Mutations in a nanobody directed at a gammaproteobacterial carrier domain

A largely helical surface that mixes exposed phenylalanines with glutamates and serines poses a double problem: a binder has to cover nonpolar rings while accommodating the charged and hydrogen-bonding groups beside them. Such a site was presented by a carrier domain-containing protein from Gammaproteobacteria, and the binder was a 116-residue nanobody (VHH). All structures and outcomes described here were computed, so they are predictions of binding and not measurements.

Target sequence: MTQLNAILVANKIKEIISERLDLDIPISGINETAGLASEVGVDSIGFIELKFQCEEEFKIQIDEEEFVPEHFFSVHTLSSFIIEKSGALQQ

Starting nanobody: EVQLQASGGGLVQAGGSLRLSCAASRSVSSLFEIGWYRQAPGKQRELVASIFSDGDTLYPDSVKGRFAISRDNAENTVYLQMNSLKPEDTAVYYCNTLTRSFQNFWGQGTQVTVSS

Modelled complex:
Amino acid sequence: MTQLNAILVANKIKEIISERLDLDIPISGINETAGLASEVGVDSIGFIELKFQCEEEFKIQIDEEEFVPEHFFSVHTLSSFIIEKSGALQQ
Amino acid sequence: EVQLQASGGGLVQAGGSLRLSCAASRSVSSLFEIGWYRQAPGKQRELVASIFSDGDTLYPDSVKGRFAISRDNAENTVYLQMNSLKPEDTAVYYCNTLTRSFQNFWGQGTQVTVSS
């Protein structure tokens, strides 16, 4: 994805969470600013799978020092990180 | 393992103030985020305030300007100062933390009741 849209990235993250992490939560139930651990229910293993799925989906590599709660707290923070990591080449 | 102890709830008249405390069993500076949530009967639990390791805070519009979260690293405690309380603030208040290893822990609730 050479041109990323914040809405498209956020929606894809919600899709991953809803469909690939065994949480049985619909996309409509995932508020973009909600804490993924406290409100959505992603556990430690789920965060690892989310990292893997984002790497595959957005064709990026998330280094160990980037796999931190600052980036993975919510759909909003994660989408911002992905856009920044992917979109640096557009400028 | 993080144990959280919430306290400071009680009965207060509308317009009054309360300060809630959330004491952590280990250094609060080692935690990524500490948040306050509330749940009224028949409603979903909702975020009230968060404080992050860098000191940034987050509030929903319903409490912005009335509630203030703060951290005391020396006491391993996070406070929620609640001012201008309204009957709709009546709920059980919980604290919650996210560690840097993506572990999430909840404290026991403390009841806040605001009478009109």
């Amino acid at each position: 994805m050479t041109q990323l849209n914040a809405i498209l990235v956020a929606n894809k993250i919600k899709e991953i969470i809803s469909e690939r992490l065994d949480l049985d939560i619909p996309i409509s139930g995932i508020n973009e600013t909600a804490g993924l651990a406290s409100e959505v229910g992603v556990d430690s293993i789920g965060f690892i799978e989310l990292k893997f799925q984002c790497e595959e989906e957005f064709k990026i590599q998330i280094d160990e020092e980037e796999f931190v709660p600052e980036h993975f707290f919510s759909v909003h923070t994660l989408s911002s990180f992905i856009i920044e990591k992917s979109g640096a080449l557009q400028q | 393992e993080v144990q959280l102890q919430a306290s400071g709830g009680g009965l207060v008249q509308a317009g009054g103030s309360l300060r809630l405390s959330c004491a952590a069993s280990r250094s609060v500076s080692s935690l990524f985020e500490i948040g306050w949530y509330r749940q009224a009967p028949g409603k979903q639990r909702e975020l009230v305030a968060s404080i992050f390791s860098d000191g940034d805070t987050l509030y929903p519009d319903s409490v912005k300007g009335r509630f203030a979260i703060s951290r005391d690293n020396a006491e391993n405690t996070v406070y929620l100062q609640m001012n201008s309380l309204k009957p709709e603030d009546t709920a059980v208040y919980y604290c919650n933390t996210l560690t840097r290893s993506f572990q999430n822990f909840w404290g026991q609730g403390t009841q806040v009741t605001v009478s009109s």

Residues were numbered sequentially along each chain, without an antibody numbering scheme. In the starting model, nanobody Phe32, Glu33, Phe52 and Leu98 gathered around target Phe73. From the third complementarity-determining region (CDR3), Arg100 paired with target Glu70, Phe102 lay in a nonpolar patch, and Asn104 met target Ala37. Framework residues Tyr37 and Trp106 rested against target Ser38. Every mutation was in the nanobody, and each mutant was compared with the parent sequence, meaning the best design at that point.

The mutation p.Arg100Lys replaced the CDR3 arginine that formed a salt bridge with target Glu70. The modelled interface deteriorated. Lys100 only grazed target Pro69, and the bridge was gone. Positive charge alone was apparently insufficient, perhaps because lysine lacks the reach and paired hydrogen-bond donors of a guanidinium group.

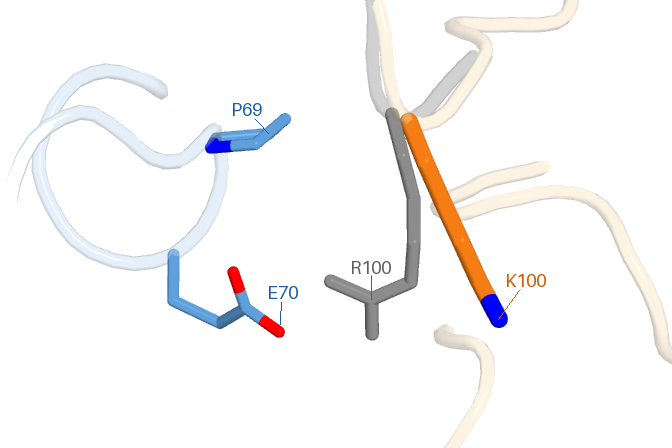
Close-up of p.Arg100Lys near target Pro69 and Glu70, with the old side chain in gray, the new one in orange and target residues in blue. Here and below, any dashes link polar atoms that lie close in one sampled model; the text goes by what most predictions agree on, which may be fewer bonds.

Next door, p.Ser101Arg lengthened a residue that made only marginal contact with target Ser44. The modelled interface was essentially unchanged, and the parent sequence was retained. Arg101 brushed Ser44 just as lightly, suggesting that the added charge found no partner.

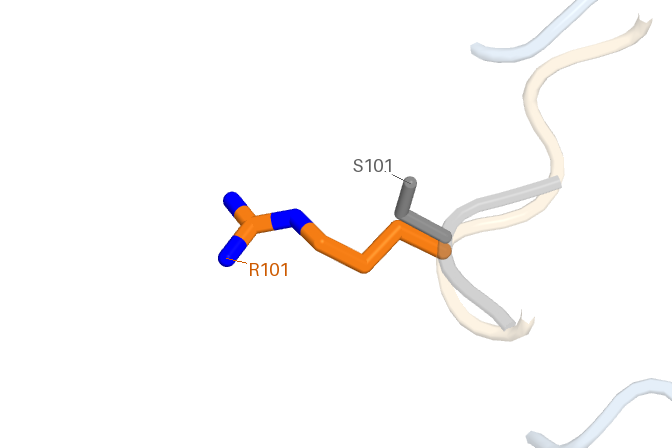
Close-up of p.Ser101Arg, with no target residue near enough to be drawn.

The mutant p.Phe32Leu/p.Phe52Asp/p.Leu98Asp altered residues in CDR1, CDR2 and CDR3 that all lay against target Phe73, with Phe32 also covering target Pro69 and Glu70. A large deterioration of the modelled interface followed, and no reliable arrangement of the complex emerged. Placing carboxylates around an aromatic ring on an acidic target was plausibly costly, although the mutations could not be judged separately.

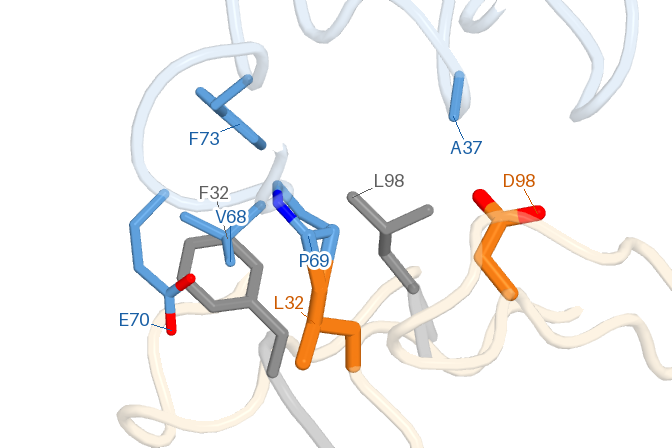
Close-up of p.Phe32Leu and p.Leu98Asp with target Ala37, Val68, Pro69, Glu70 and Phe73.

In p.Phe32Ile, the CDR1 ring spanning target Pro69, Glu70 and Phe73 was exchanged for a branched aliphatic group. The modelled interface deteriorated sharply, and the nanobody could not be placed with confidence. Since isoleucine is also hydrophobic, the position probably depended on the breadth and flatness of the ring.

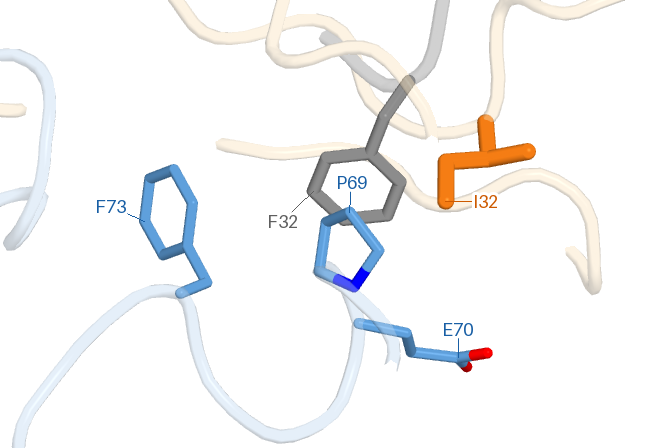
Close-up of p.Phe32Ile with target Pro69, Glu70 and Phe73.

The mutant p.Arg100Tyr/p.Ser101Asp/p.Phe102Leu rewrote a stretch of CDR3. Arg100 had bridged to target Glu70, Ser101 had skimmed target Ser44, and Phe102 had made a backbone hydrogen bond to Ser44 while nestling among target Phe47, Phe67, Val68, Pro69 and Phe72. The modelled interface deteriorated. Leu102 kept those nonpolar neighbours but lost the hydrogen bond, Tyr100 only brushed Pro69 and Glu70, and Asp101 made no lasting contact. Either lost polar interaction could have contributed, as could the added negative charge.

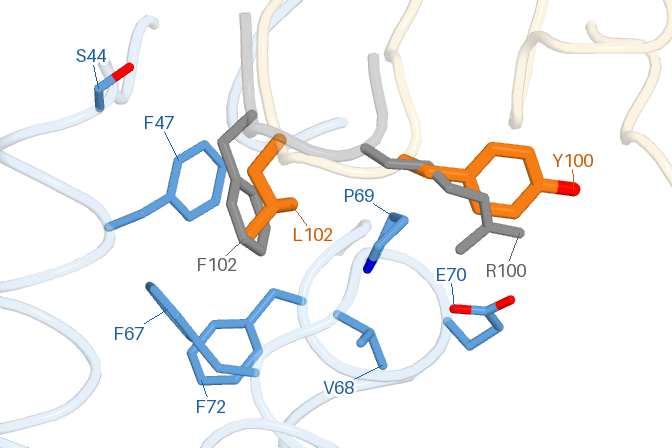
Close-up of p.Phe102Leu and p.Arg100Tyr with target Ser44, Phe47, Phe67, Val68, Pro69, Glu70 and Phe72.

In CDR2, p.Phe52Gln substituted an amide for a ring that leaned on target Phe73. The result was a deterioration of the modelled interface. Gln52 had no persistent contact with the target, consistent with a flexible polar chain being a poor substitute for ring-to-ring packing.

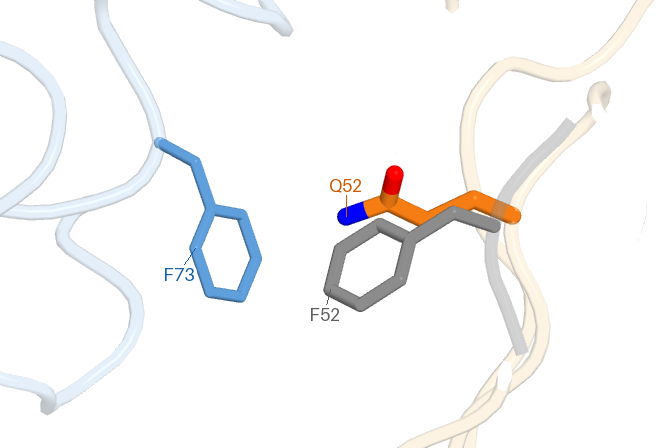
Close-up of p.Phe52Gln with target Phe73.

The mutant p.Val28Ile/p.Ile34Val/p.Ser101Arg combined changes at two CDR1 positions that made no regular target contact with the replacement of the serine bordering target Ser44. The modelled interface improved, and this mutant became the parent sequence. Ile28 and Val34 remained clear of the target and Arg101 still only grazed Ser44, so contacts did not explain the gain. Because p.Ser101Arg alone had been neutral, the CDR1 changes or the combination may have mattered, perhaps by adjusting loop shape.

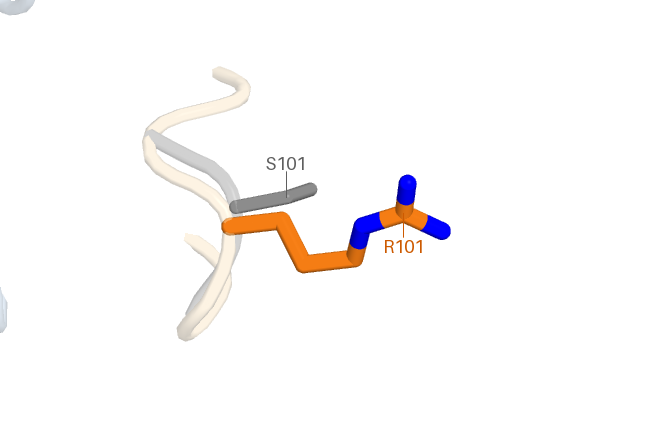
Close-up of p.Ser101Arg within the triple mutant, with no target residue near enough to be drawn.

Three CDR3 positions changed in p.Asn96Arg/p.Arg100Tyr/p.Asn104Tyr. Asn96 had lightly touched target Ser38, Arg100 had paired with target Glu70, and Asn104 had rested on target Ala37. The modelled interface deteriorated greatly, leaving no dependable binding geometry. Tyrosine could not supply the salt bridge, and the larger residues at 96 and 104 may have crowded the target, but their shares were unresolved.

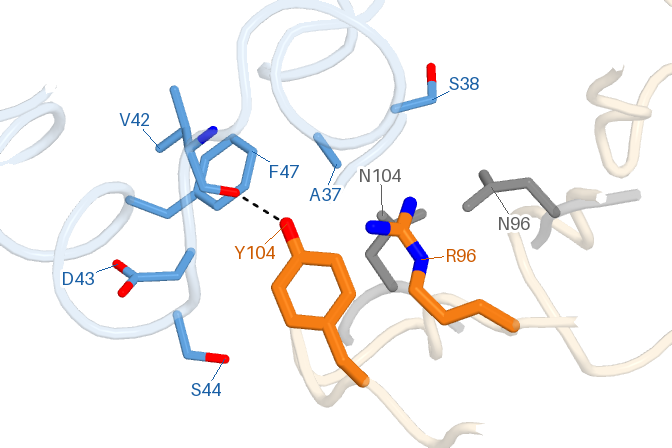
Close-up of p.Asn104Tyr and p.Asn96Arg with target Ala37, Ser38, Val42, Asp43, Ser44 and Phe47.

The single mutation p.Phe102Ile removed the ring seated among target Phe47, Phe67, Val68, Pro69 and Phe72, at the residue whose backbone bonded to target Ser44. Deterioration of the modelled interface was severe, and the position of the nanobody became uncertain. Leucine had still reached this patch in an earlier multiple mutant, so branching next to the backbone may have been a problem in addition to lost size.

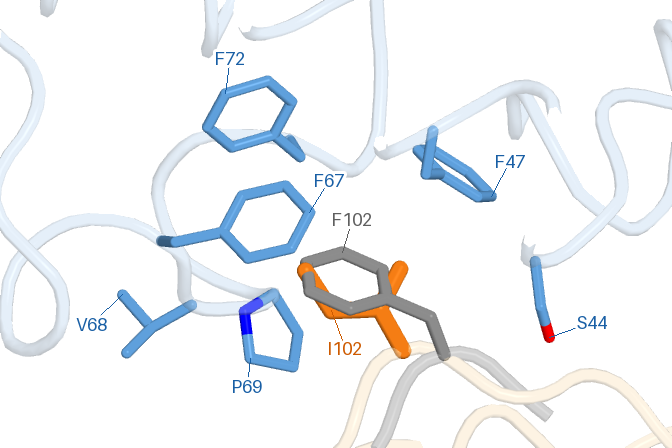
Close-up of p.Phe102Ile with target Ser44, Phe47, Phe67, Val68, Pro69 and Phe72.

With p.Thr99Ile, a CDR3 threonine in glancing contact with target Pro69 became larger and nonpolar. The modelled interface deteriorated markedly, and no credible complex was obtained. So faint a contact could hardly account for this; the threonine may instead have helped to shape CDR3.

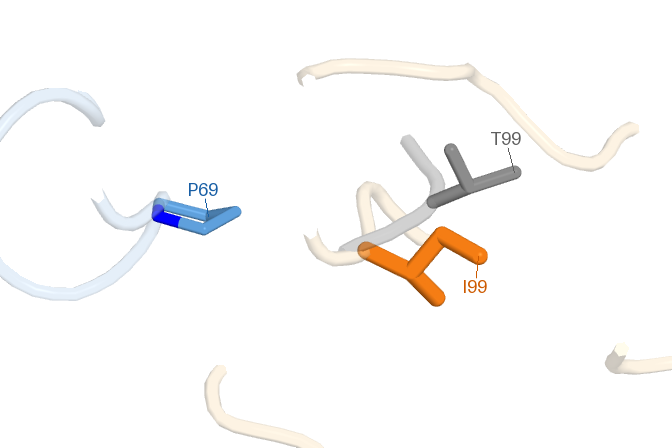
Close-up of p.Thr99Ile with target Pro69.

The mutation p.Arg101Tyr placed a ring where the parent's arginine just reached target Ser44. Here the modelled interface deteriorated substantially. Tyr101 retained the faint Ser44 contact, but nanobody Leu98 lost its packing against target Phe73. As both serine and arginine had been accommodated, the rigid ring may have shifted the loop.

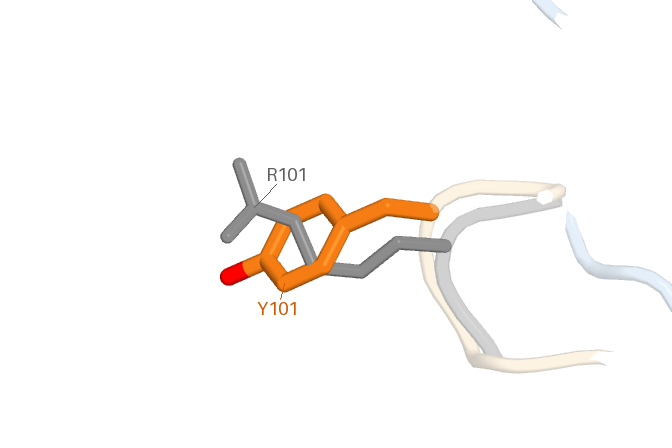
Close-up of p.Arg101Tyr, with no target residue near enough to be drawn.

The mutation p.Phe52Gln was then applied to the current parent sequence, in which Phe52 still lay against target Phe73. The modelled interface deteriorated, this time by a wide margin. Gln52 only skimmed Phe73, nanobody Leu98 parted from that ring, and nanobody Tyr37 lost contact with target Glu39. Nanobody Phe102 now rested against target Ser44 without its backbone hydrogen bond. These scattered changes suggested that Phe52 helped to set the orientation of the whole binder.

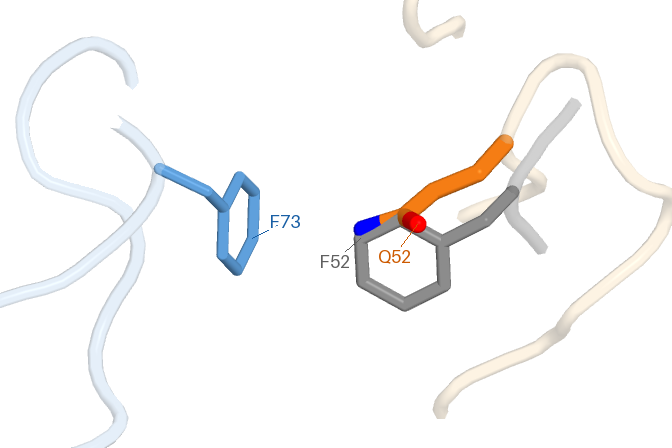
Close-up of p.Phe52Gln in the updated parent sequence, with target Phe73.

In p.Leu58Ala, a CDR2 leucine with no sustained target contact was shortened to alanine. An improvement in the modelled interface resulted, and the mutation was carried into the parent sequence. Ala58 made no sustained contact either, leaving the gain without a direct explanation. Less bulk at the rim may have let the neighbouring residues settle more favorably.

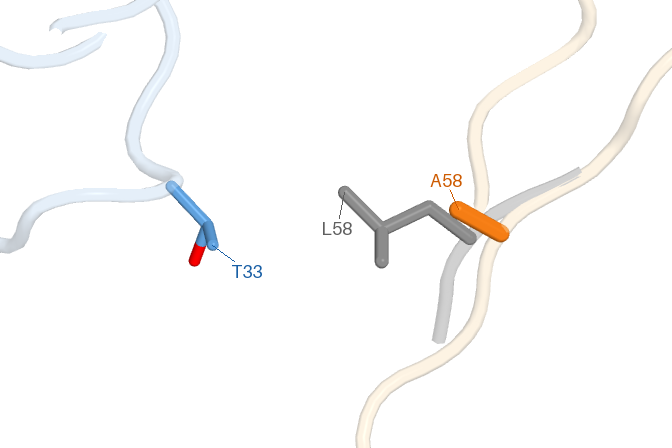
Close-up of p.Leu58Ala with target Thr33.

The mutation p.Gln103Glu put a negative charge on a CDR3 residue at the fringe of target Ser44. The modelled interface held roughly steady, and the mutation was not adopted. Glu103 kept the same light contact, and probably remained exposed enough for water to solvate its charge.

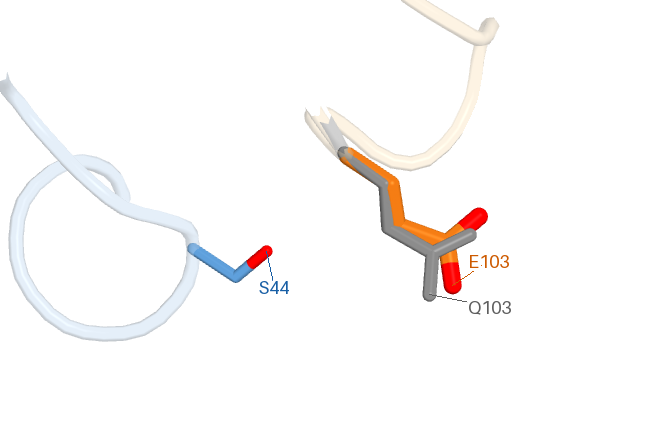
Close-up of p.Gln103Glu with target Ser44.

The mutant p.Leu98Phe/p.Thr99Arg/p.Phe102Arg replaced the leucine against target Phe73, the threonine near target Pro69, and the ring in the patch around target Phe47 and Phe72. The modelled interface deteriorated drastically, with no trustworthy placement of the nanobody. A charge in that nonpolar patch would be expected to be costly, but the changes at 98 and 99 could also have been responsible.

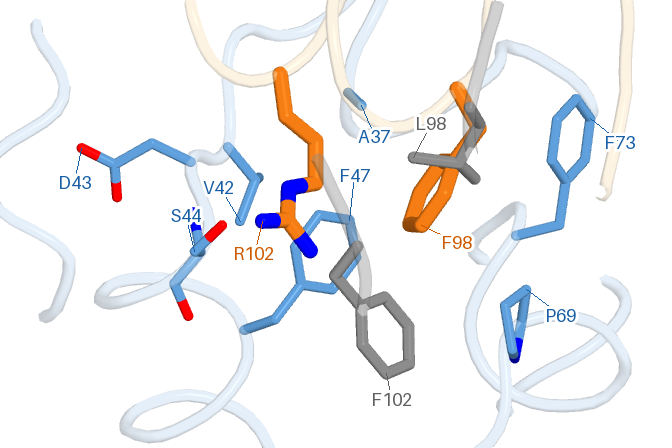
Close-up of p.Phe102Arg and p.Leu98Phe, laid onto the parent's pose, with target Ala37, Val42, Asp43, Ser44, Phe47, Pro69 and Phe73.

The mutation p.Thr99Val exchanged hydroxyl for methyl, with little change in size, on the residue that grazed target Pro69. The modelled interface deteriorated steeply and no binding mode was well defined. Together with the isoleucine result, this pointed to the hydroxyl itself, which may have supported CDR3 through a hydrogen bond within the nanobody.

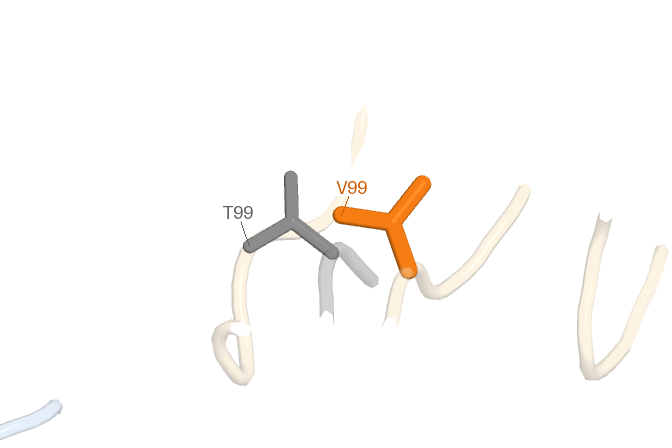
Close-up of p.Thr99Val, with no target residue near enough to be drawn.

In p.Leu98Lys, a charged chain replaced the CDR3 leucine lying against target Phe73. There was a large deterioration of the modelled interface, and the complex could not be modelled reliably. Burying an ammonium group beside the ring probably carried a desolvation cost that nothing nearby repaid.

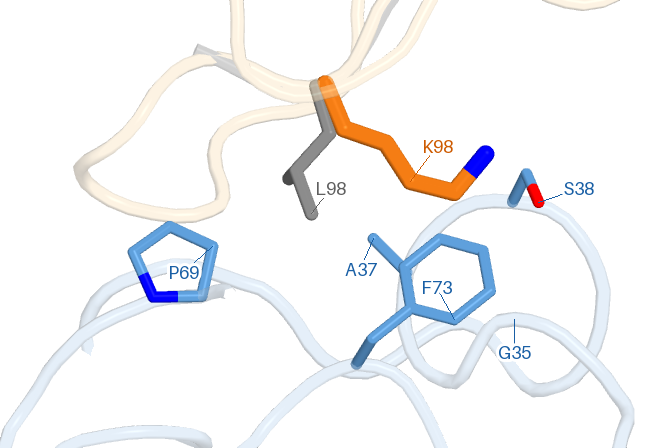
Close-up of p.Leu98Lys, laid onto the parent's pose, with target Gly35, Ala37, Ser38, Pro69 and Phe73.

The best design overall carried p.Val28Ile/p.Ile34Val/p.Leu58Ala/p.Ser101Arg. Its modelled interface was confidently predicted and greatly improved over the start, although the principal contacts were the same.

Final nanobody: EVQLQASGGGLVQAGGSLRLSCAASRSISSLFEVGWYRQAPGKQRELVASIFSDGDTAYPDSVKGRFAISRDNAENTVYLQMNSLKPEDTAVYYCNTLTRRFQNFWGQGTQVTVSS

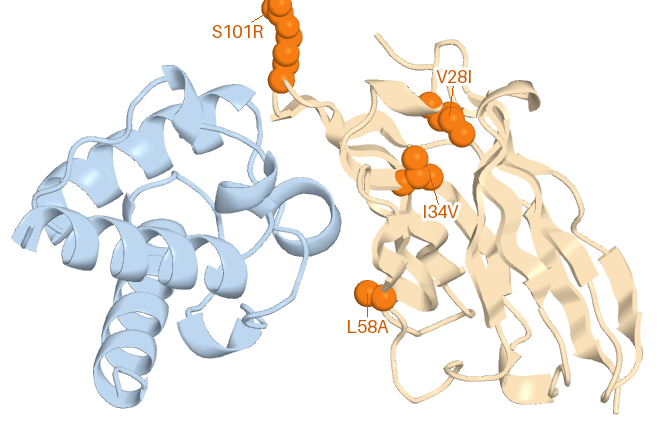
The whole final complex, with the target in pale blue, the nanobody in pale orange and the side chains that differ from the start as orange spheres.

For this target, the predictions favored aromatic rings at nanobody positions 32 and 52 and a nonpolar leucine at 98, together enclosing target Phe73. They favored phenylalanine at 102, filling the patch of target Phe47, Phe67, Val68, Pro69 and Phe72 with its backbone bonded to Ser44, and arginine at 100 opposite target Glu70. Threonine was preferred at 99 despite its faint contact. Nanobody Glu33, Tyr37, Asn104 and Trp106 completed the interface, with Tyr37 hydrogen-bonded to target Ser38, but none was varied alone.

The predictions disfavored polar or charged replacements for the nonpolar residues around Phe73, isoleucine in place of the rings at 32 and 102, lysine at 100, loss of the hydroxyl at 99, and tyrosine at 101. Charge was tolerated at the edge, as arginine at 101 or glutamate at 103, and the predicted gains came from mutants that left the central contacts intact and altered residues outside them.